The target is molybdenum cofactor biosynthesis protein B.

Target sequence: MSWKVAILTASDRGFRGEREDTSAQVIRELVEEEIQGEIIEYRVVPDEMDEIMAALIEMTDYHKADLILTTGGTGLGPRDVTPEATVSVIDREAPGFAEAMRMKSVEKTPRAMLSRAVCGIRGNTLIVNLPGSPKGVHENLAVIIEQLPHALGILSGREGDHG

Starting binder sequence: MRDPEKEIKKYLKKLKKAKNPEEFFELLRKLFKLVGEFLGEPEEYREIKKEIDRLVKKFRKRR

Here is the predicted structure of the unmutated complex.
Amino acid sequence: MSWKVAILTASDRGFRGEREDTSAQVIRELVEEEIQGEIIEYRVVPDEMDEIMAALIEMTDYHKADLILTTGGTGLGPRDVTPEATVSVIDREAPGFAEAMRMKSVEKTPRAMLSRAVCGIRGNTLIVNLPGSPKGVHENLAVIIEQLPHALGILSGREGDHG
Amino acid sequence: MRDPEKEIKKYLKKLKKAKNPEEFFELLRKLFKLVGEFLGEPEEYREIKKEIDRLVKKFRKRR
Repeated sequence: MSWKVAILTASDRGFRGEREDTSAQVIRELVEEEIQGEIIEYRVVPDEMDEIMAALIEMTDYHKADLILTTGGTGLGPRDVTPEATVSVIDREAPGFAEAMRMKSVEKTPRAMLSRAVCGIRGNTLIVNLPGSPKGVHENLAVIIEQLPHALGILSGREGDHG
Repeated sequence: MRDPEKEIKKYLKKLKKAKNPEEFFELLRKLFKLVGEFLGEPEEYREIKKEIDRLVKKFRKRR
């Protein structure tokens, strides 16, 4: 069985084609290797509330992703709006994922405390914010990735998951 | 031009009429951009989001 995963990169420079999206590649590799997920949608948008919100709704409601992994826009900069866009479209928060990621990441770098990443649920889709850097993506996703199949099983109603 | 409330209603009406996903989500992006330009506050998206969720559900039922 294959989980349907969408990747959303929020990056002004990525949107303008000025940077290779190495962070999205890390996400793809971990999803495919660790949870046997299928990337059904990948999009790069500018760091704009309207673009992020619309993409999240499309990925959830039209593409029916089981999981959306975002990268970028979680820091303290004035254009870092991914957490606010995420909160605006979710039905309820799933705070344990973000808490675990921050707790473990602070052990490796105090800079992790600057993250404003959120995690939440829209319909049957789990949305998880990840940092913008490839290293941050790898480190944070690694913290939670083994729990994602169980969480997705619960959200999708495949309740026979024992492990 | 027109006041923000009238422009928002115009886009909501267009969303109701959209026939394919590309048109629907392009209009949605423009609606959120309009809300941000006129109101500039994330809280304003929340009120529009409720109506959008109803329209998204309705759009999907027609398929």

Every structure and every change in binding described here was predicted by computation, and none was measured.

The first step was V56L, after which predicted affinity was essentially unchanged. In the binder's third helix, valine lay against the target's D61, and the longer leucine did the same. Elsewhere, binder R29 stopped packing on target E51, and binder R60 lost its packing and backbone hydrogen bond with D61. The starting sequence remained the working design.

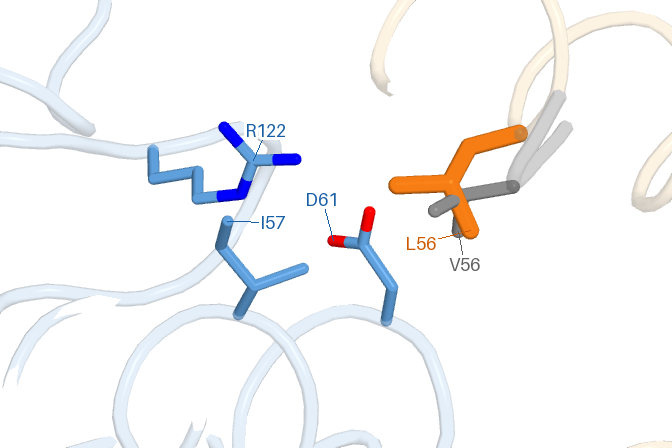
V56L is shown near target I57, D61 and R122, with the old side chain in gray, the new one in orange and the target's residues in blue. In every panel, a dashed line is a polar contact in that particular model; a bond that most other predictions lack is treated as absent in the text.

K33N, in the second helix, amounted to a predicted loss for binding. The lysine had rested against target D50, whereas the asparagine variant could not be placed on the target with confidence. A long, positively charged side chain probably suited this acidic neighbor better than a short, neutral amide. The edit was dropped.

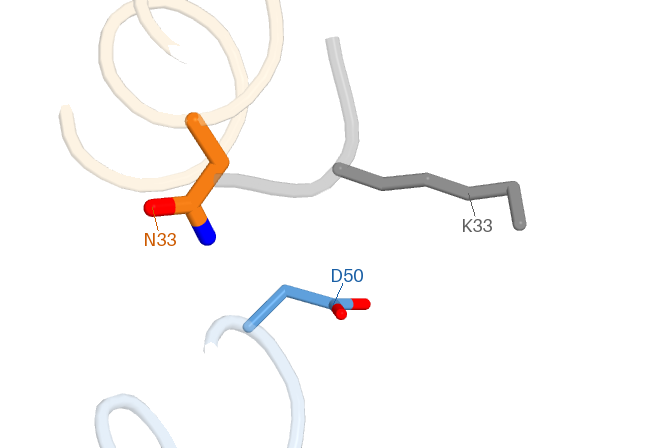
K33N is shown beside target D50, with the variant laid onto the earlier design's pose.

With K33E, the direction of computed binding was downward. The lysine's contact with target D50 gave way to an uncertain docking arrangement. Glutamate restored some of the length that asparagine lacked, but it presumably brought one carboxylate up against another. Lysine was retained.

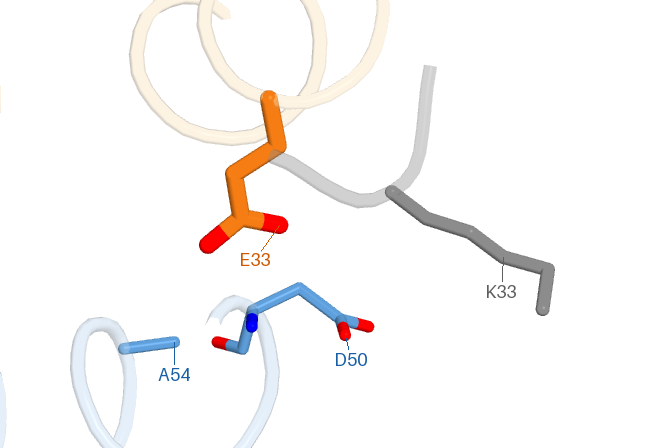
K33E is overlaid on the earlier pose, near target D50 and A54.

After V56E, the binder was expected to hold the target more loosely than the working design did. Valine had offered target D61 a small, uncharged surface, and glutamate yielded no dependable model of the complex. Repulsion between the acidic side chains was a plausible cause, and valine stayed.

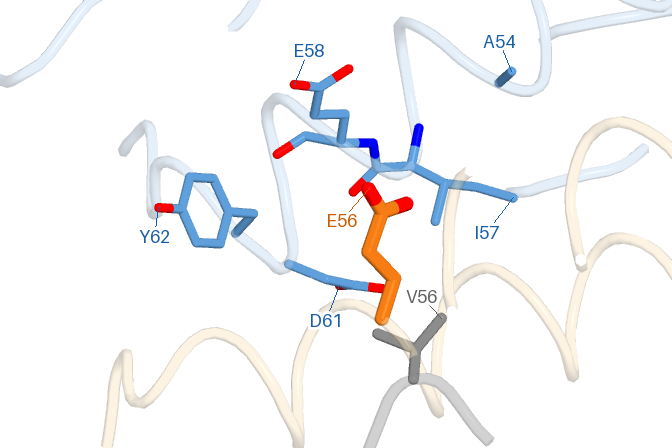
V56E is superimposed on the earlier pose, with target A54, I57, E58, D61 and Y62.

Predicted affinity following F32G turned out lower. From the second helix, the phenylalanine had spread across target D50, M53, A54 and I57, and without it the binding mode was unresolved. Glycine removed the ring that covered this largely nonpolar patch, and its flexibility may also have unsettled the helix. The edit was discarded.

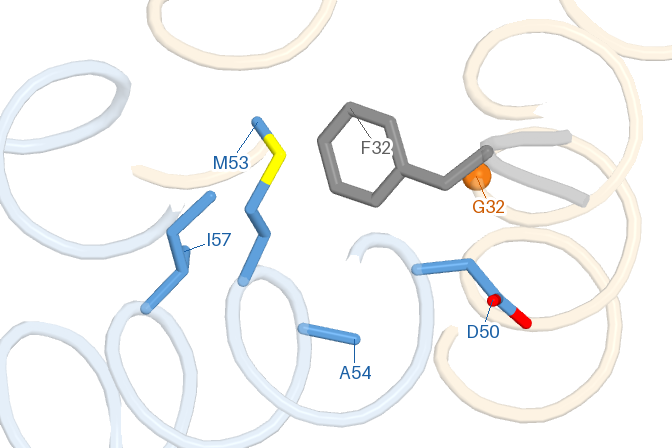
F32G is placed on the earlier pose, facing target D50, M53, A54 and I57.

F25Y registered as a loss for modelled binding. This phenylalanine, near the start of the second helix, had nestled against target I57, E58 and Y62, but the tyrosine variant found no reliable position. The added hydroxyl may have lacked room, or been shielded from water without gaining a hydrogen-bond partner. Phenylalanine was kept.

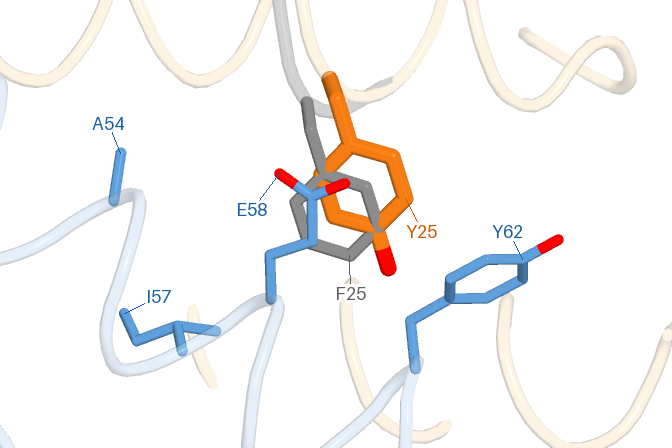
F25Y is laid onto the earlier pose among target A54, I57, E58 and Y62.

L28F sent predicted binding downward. Leucine, a turn further along the same helix, had made a hydrophobic contact with target I57. Phenylalanine was also nonpolar, yet it left the pose in doubt, which suggested that a larger, rigid ring fitted poorly between binder F25 and F32. The working design did not change.

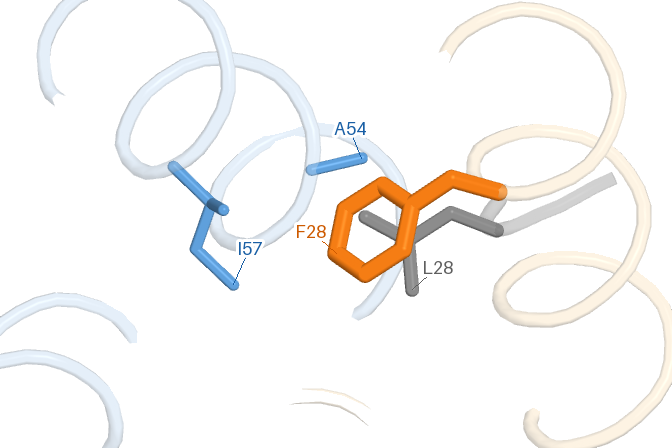
L28F is shown with target A54 and I57.

After F25M, the modelled hold on the target was weaker than the working design's. The ring's contacts with target I57, E58 and Y62 had no trustworthy counterpart in the variant. Methionine was hydrophobic but flexible, with no flat face. Taken with the tyrosine result, this pointed to a site that preferred phenylalanine's particular shape, and that residue stayed.

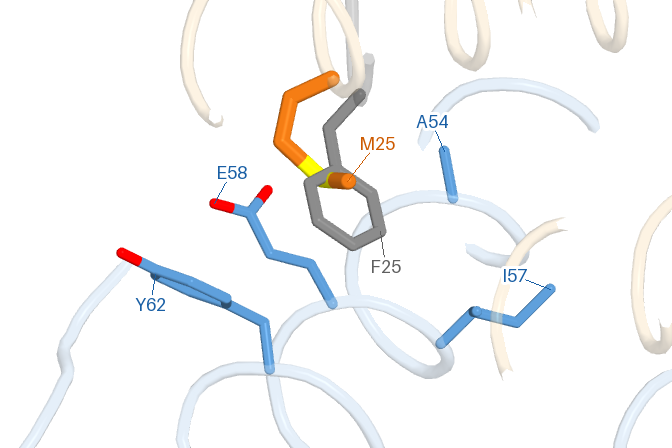
F25M is overlaid on the earlier pose, beside target A54, I57, E58 and Y62.

Computed affinity following L28Y came out lower. Where leucine had met target I57, tyrosine produced no convincing complex. Both aromatic replacements had now fared poorly, so the bulk of the ring seemed a likelier explanation than the hydroxyl alone. Leucine was retained.

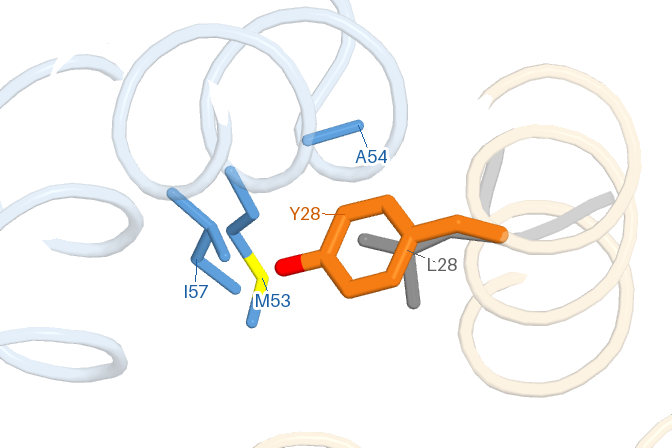
L28Y is superimposed on the earlier pose, near target M53, A54 and I57.

R29F counted against binding in the prediction. This second-helix arginine had lain along target E51 and formed a salt bridge with it, and its replacement left the binder's placement uncertain. Phenylalanine could supply neither charge nor hydrogen bonds, which probably made it a poor partner for this acidic part of the target helix. The edit was set aside.

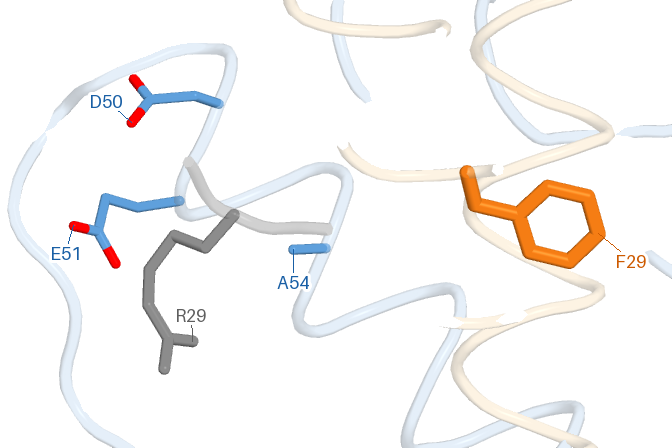
R29F is placed on the earlier pose, with target D50, E51 and A54.

For K49E, in the third helix, expected binding went down. The lysine had touched target S88 and V89 while sitting close to the like charge of target R122. Reversing its charge might have relieved that repulsion, yet no secure pose emerged. The target's acidic D91 was also nearby and may have opposed the glutamate. Lysine stayed.

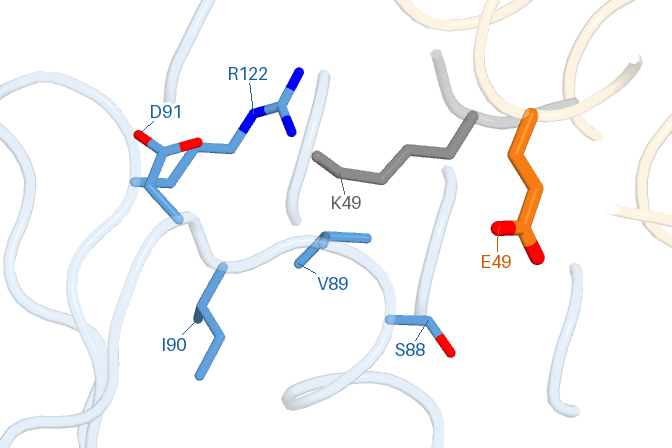
K49E is shown with target S88, V89, I90, D91 and R122.

After F32K, the binder was predicted to grip the target less tightly than the working design did. The broad contact with target D50, M53, A54 and I57 was replaced by an ill-defined interface. Lysine might in principle have paired with D50, but like glycine it probably failed to cover the nonpolar residues alongside. Phenylalanine remained.

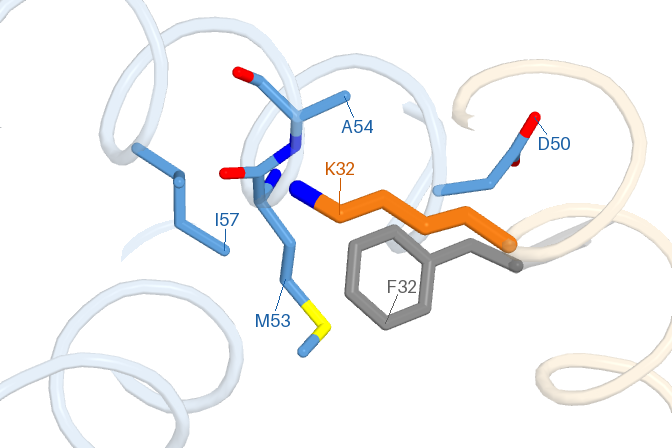
F32K is laid onto the earlier pose, opposite target D50, M53, A54 and I57.

Predicted affinity following R60L turned out far higher. Near the end of the third helix, arginine had hydrogen-bonded to the backbone of target D61 and packed against D61 and K64, bringing its positive charge close to that of K64. Leucine gave up the hydrogen bond and settled against D61 and Y62. Elsewhere, binder R29 gained a salt bridge with target D50, and binder Y45 reached target S88.

The likely reading was that removing the repulsion and setting a nonpolar side chain against the tyrosine outweighed the lost bond, perhaps by letting the whole binder seat better. The R60L variant became the working design.

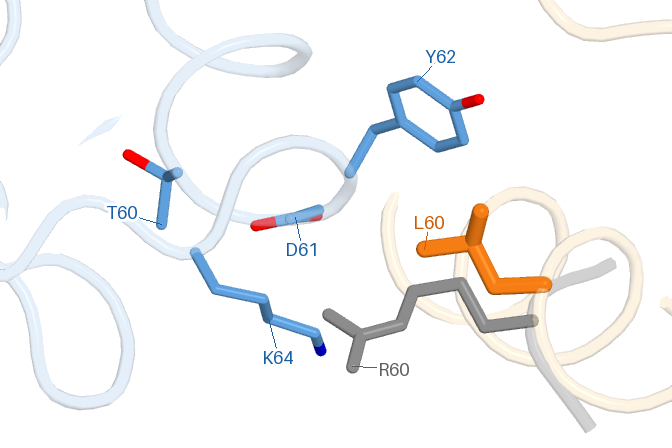
R60L is shown with target T60, D61, Y62 and K64.

K49R made little difference to predicted binding. In the new working design, the lysine lay against target V89 and I90 and formed a salt bridge with D91, still close to R122. Arginine kept the bridge, the V89 contact and the unfavorable proximity to R122. It stopped packing on I90 but hydrogen-bonded to the backbone of S88, V89 and I90.

Those bonds brought no evident benefit, possibly because they only replaced bonds to water. Together with the glutamate result, this suggested that positive charge mattered more than which residue carried it. Lysine was kept.

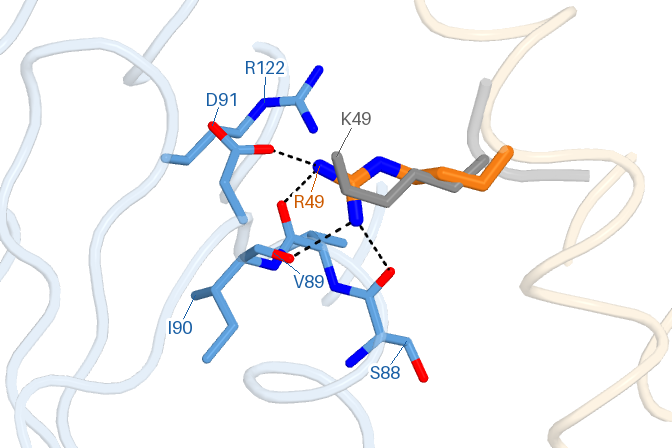
K49R is shown beside target S88, V89, I90, D91 and R122.

V56L was then tried with binder L60 in place, and computed binding moved downward. Valine now touched both I57 and D61 of the target, whereas leucine touched only D61. In the starting design, where the same edit had been neutral, valine had no I57 contact to lose. Its compact shape apparently suited the revised interface, so it stayed.

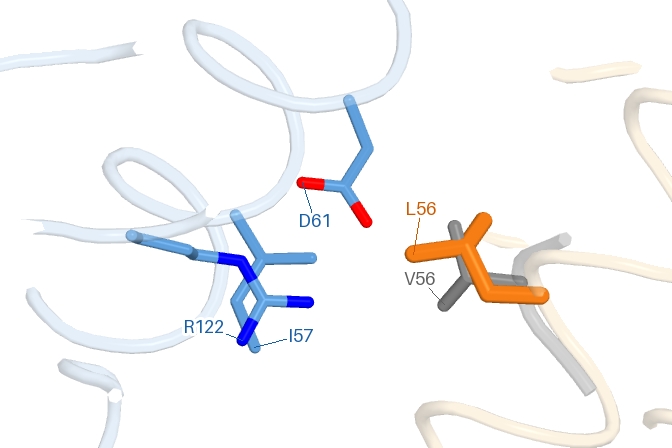
V56L is shown near target I57, D61 and R122.

After I8V, the binder was expected to hold on about as tightly as the working design did. The position lay in the first helix, and neither isoleucine nor valine made a lasting contact with the target. Trimming a methyl group there seemed to matter little to the interface, and the edit was not carried forward.

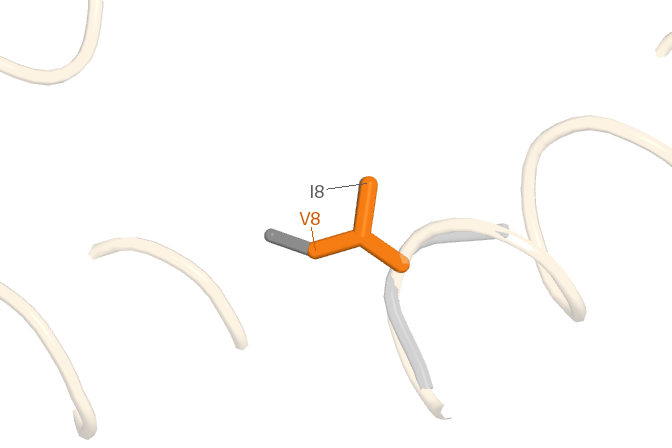
I8V is shown with no target residue close enough to be drawn.

Modelled affinity following G36Q was lower. The glycine, late in the second helix, had no persistent contact with the target, while glutamine reached target M49. The new contact did not itself explain the decline, though a polar side chain may have crowded a place where glycine allowed a close approach. Glycine was retained.

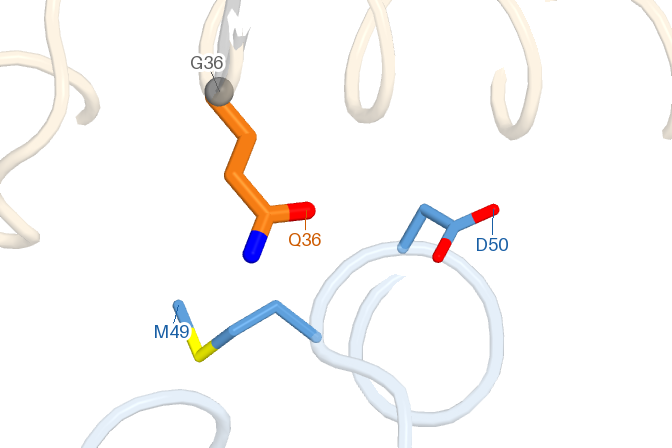
G36Q is shown with target M49 and D50.

L12F proved a gain for predicted binding. Neither the leucine nor the phenylalanine, in the first helix, engaged the target consistently, so the contacts offered no explanation. The larger side chain may have altered the packing of the binder's own helices and steadied the binding face indirectly. The edit joined the working design.

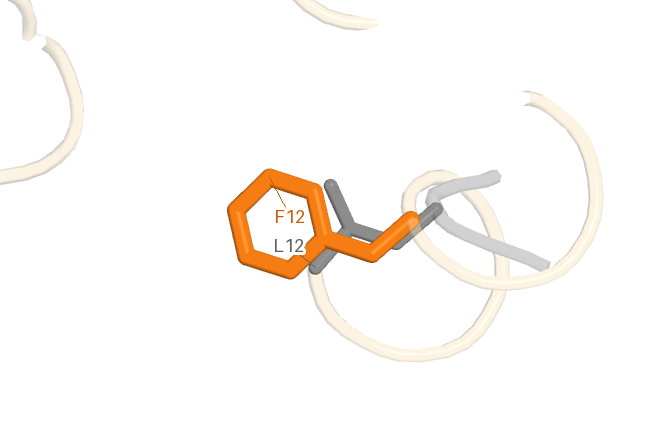
L12F is shown with no target residue near enough to appear.

The best design overall carried R60L and L12F. Its predicted binding was far better than that of the start, and its interface was modelled with confidence.

Final binder sequence: MRDPEKEIKKYFKKLKKAKNPEEFFELLRKLFKLVGEFLGEPEEYREIKKEIDRLVKKFLKRR

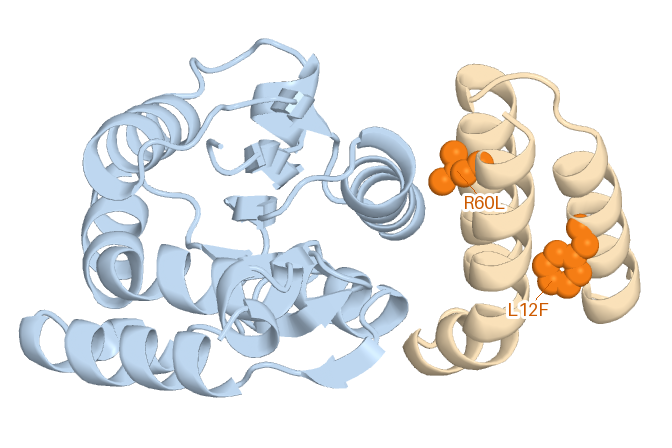
The whole final complex is shown with the target in pale blue, the binder in pale orange and the side chains that differ from the start as orange spheres.

The predictions favored a binder that covered the target's M53, A54, I57 and Y62 with closely fitted nonpolar side chains. On the binder, this meant phenylalanine at 25 and 32, leucine at 28, a compact valine at 56 and leucine at 60, where it met target Y62 and put no positive charge beside K64. Binder P21 also lay against target Y62, and binder Y45 against target M49, M53 and S88, though neither was varied.

Around that center, the predictions favored positive charges facing the target's acids: binder R29 and K33 by D50 and E51, and lysine or arginine at binder position 49 by D91. In the final model, binder D53 also paired with target R122, binder R46 bonded to the backbone of target V87 and I90, and binder P42 touched target E84, all at positions left untested. Away from the interface, phenylalanine was preferred to leucine at binder position 12, for reasons that remained unclear.

The changes to avoid, on these predictions, were glutamate at binder positions 33, 49 or 56, loss of the positive charge at 29 or 33, and replacement of the phenylalanines at 25 or 32. Added bulk was also disfavored, whether as aromatic rings at 28, glutamine at 36 or, once L60 was present, leucine at 56. An extra contact or hydrogen bond did not by itself raise predicted affinity, and the target appeared to respond more to matching shape and charge.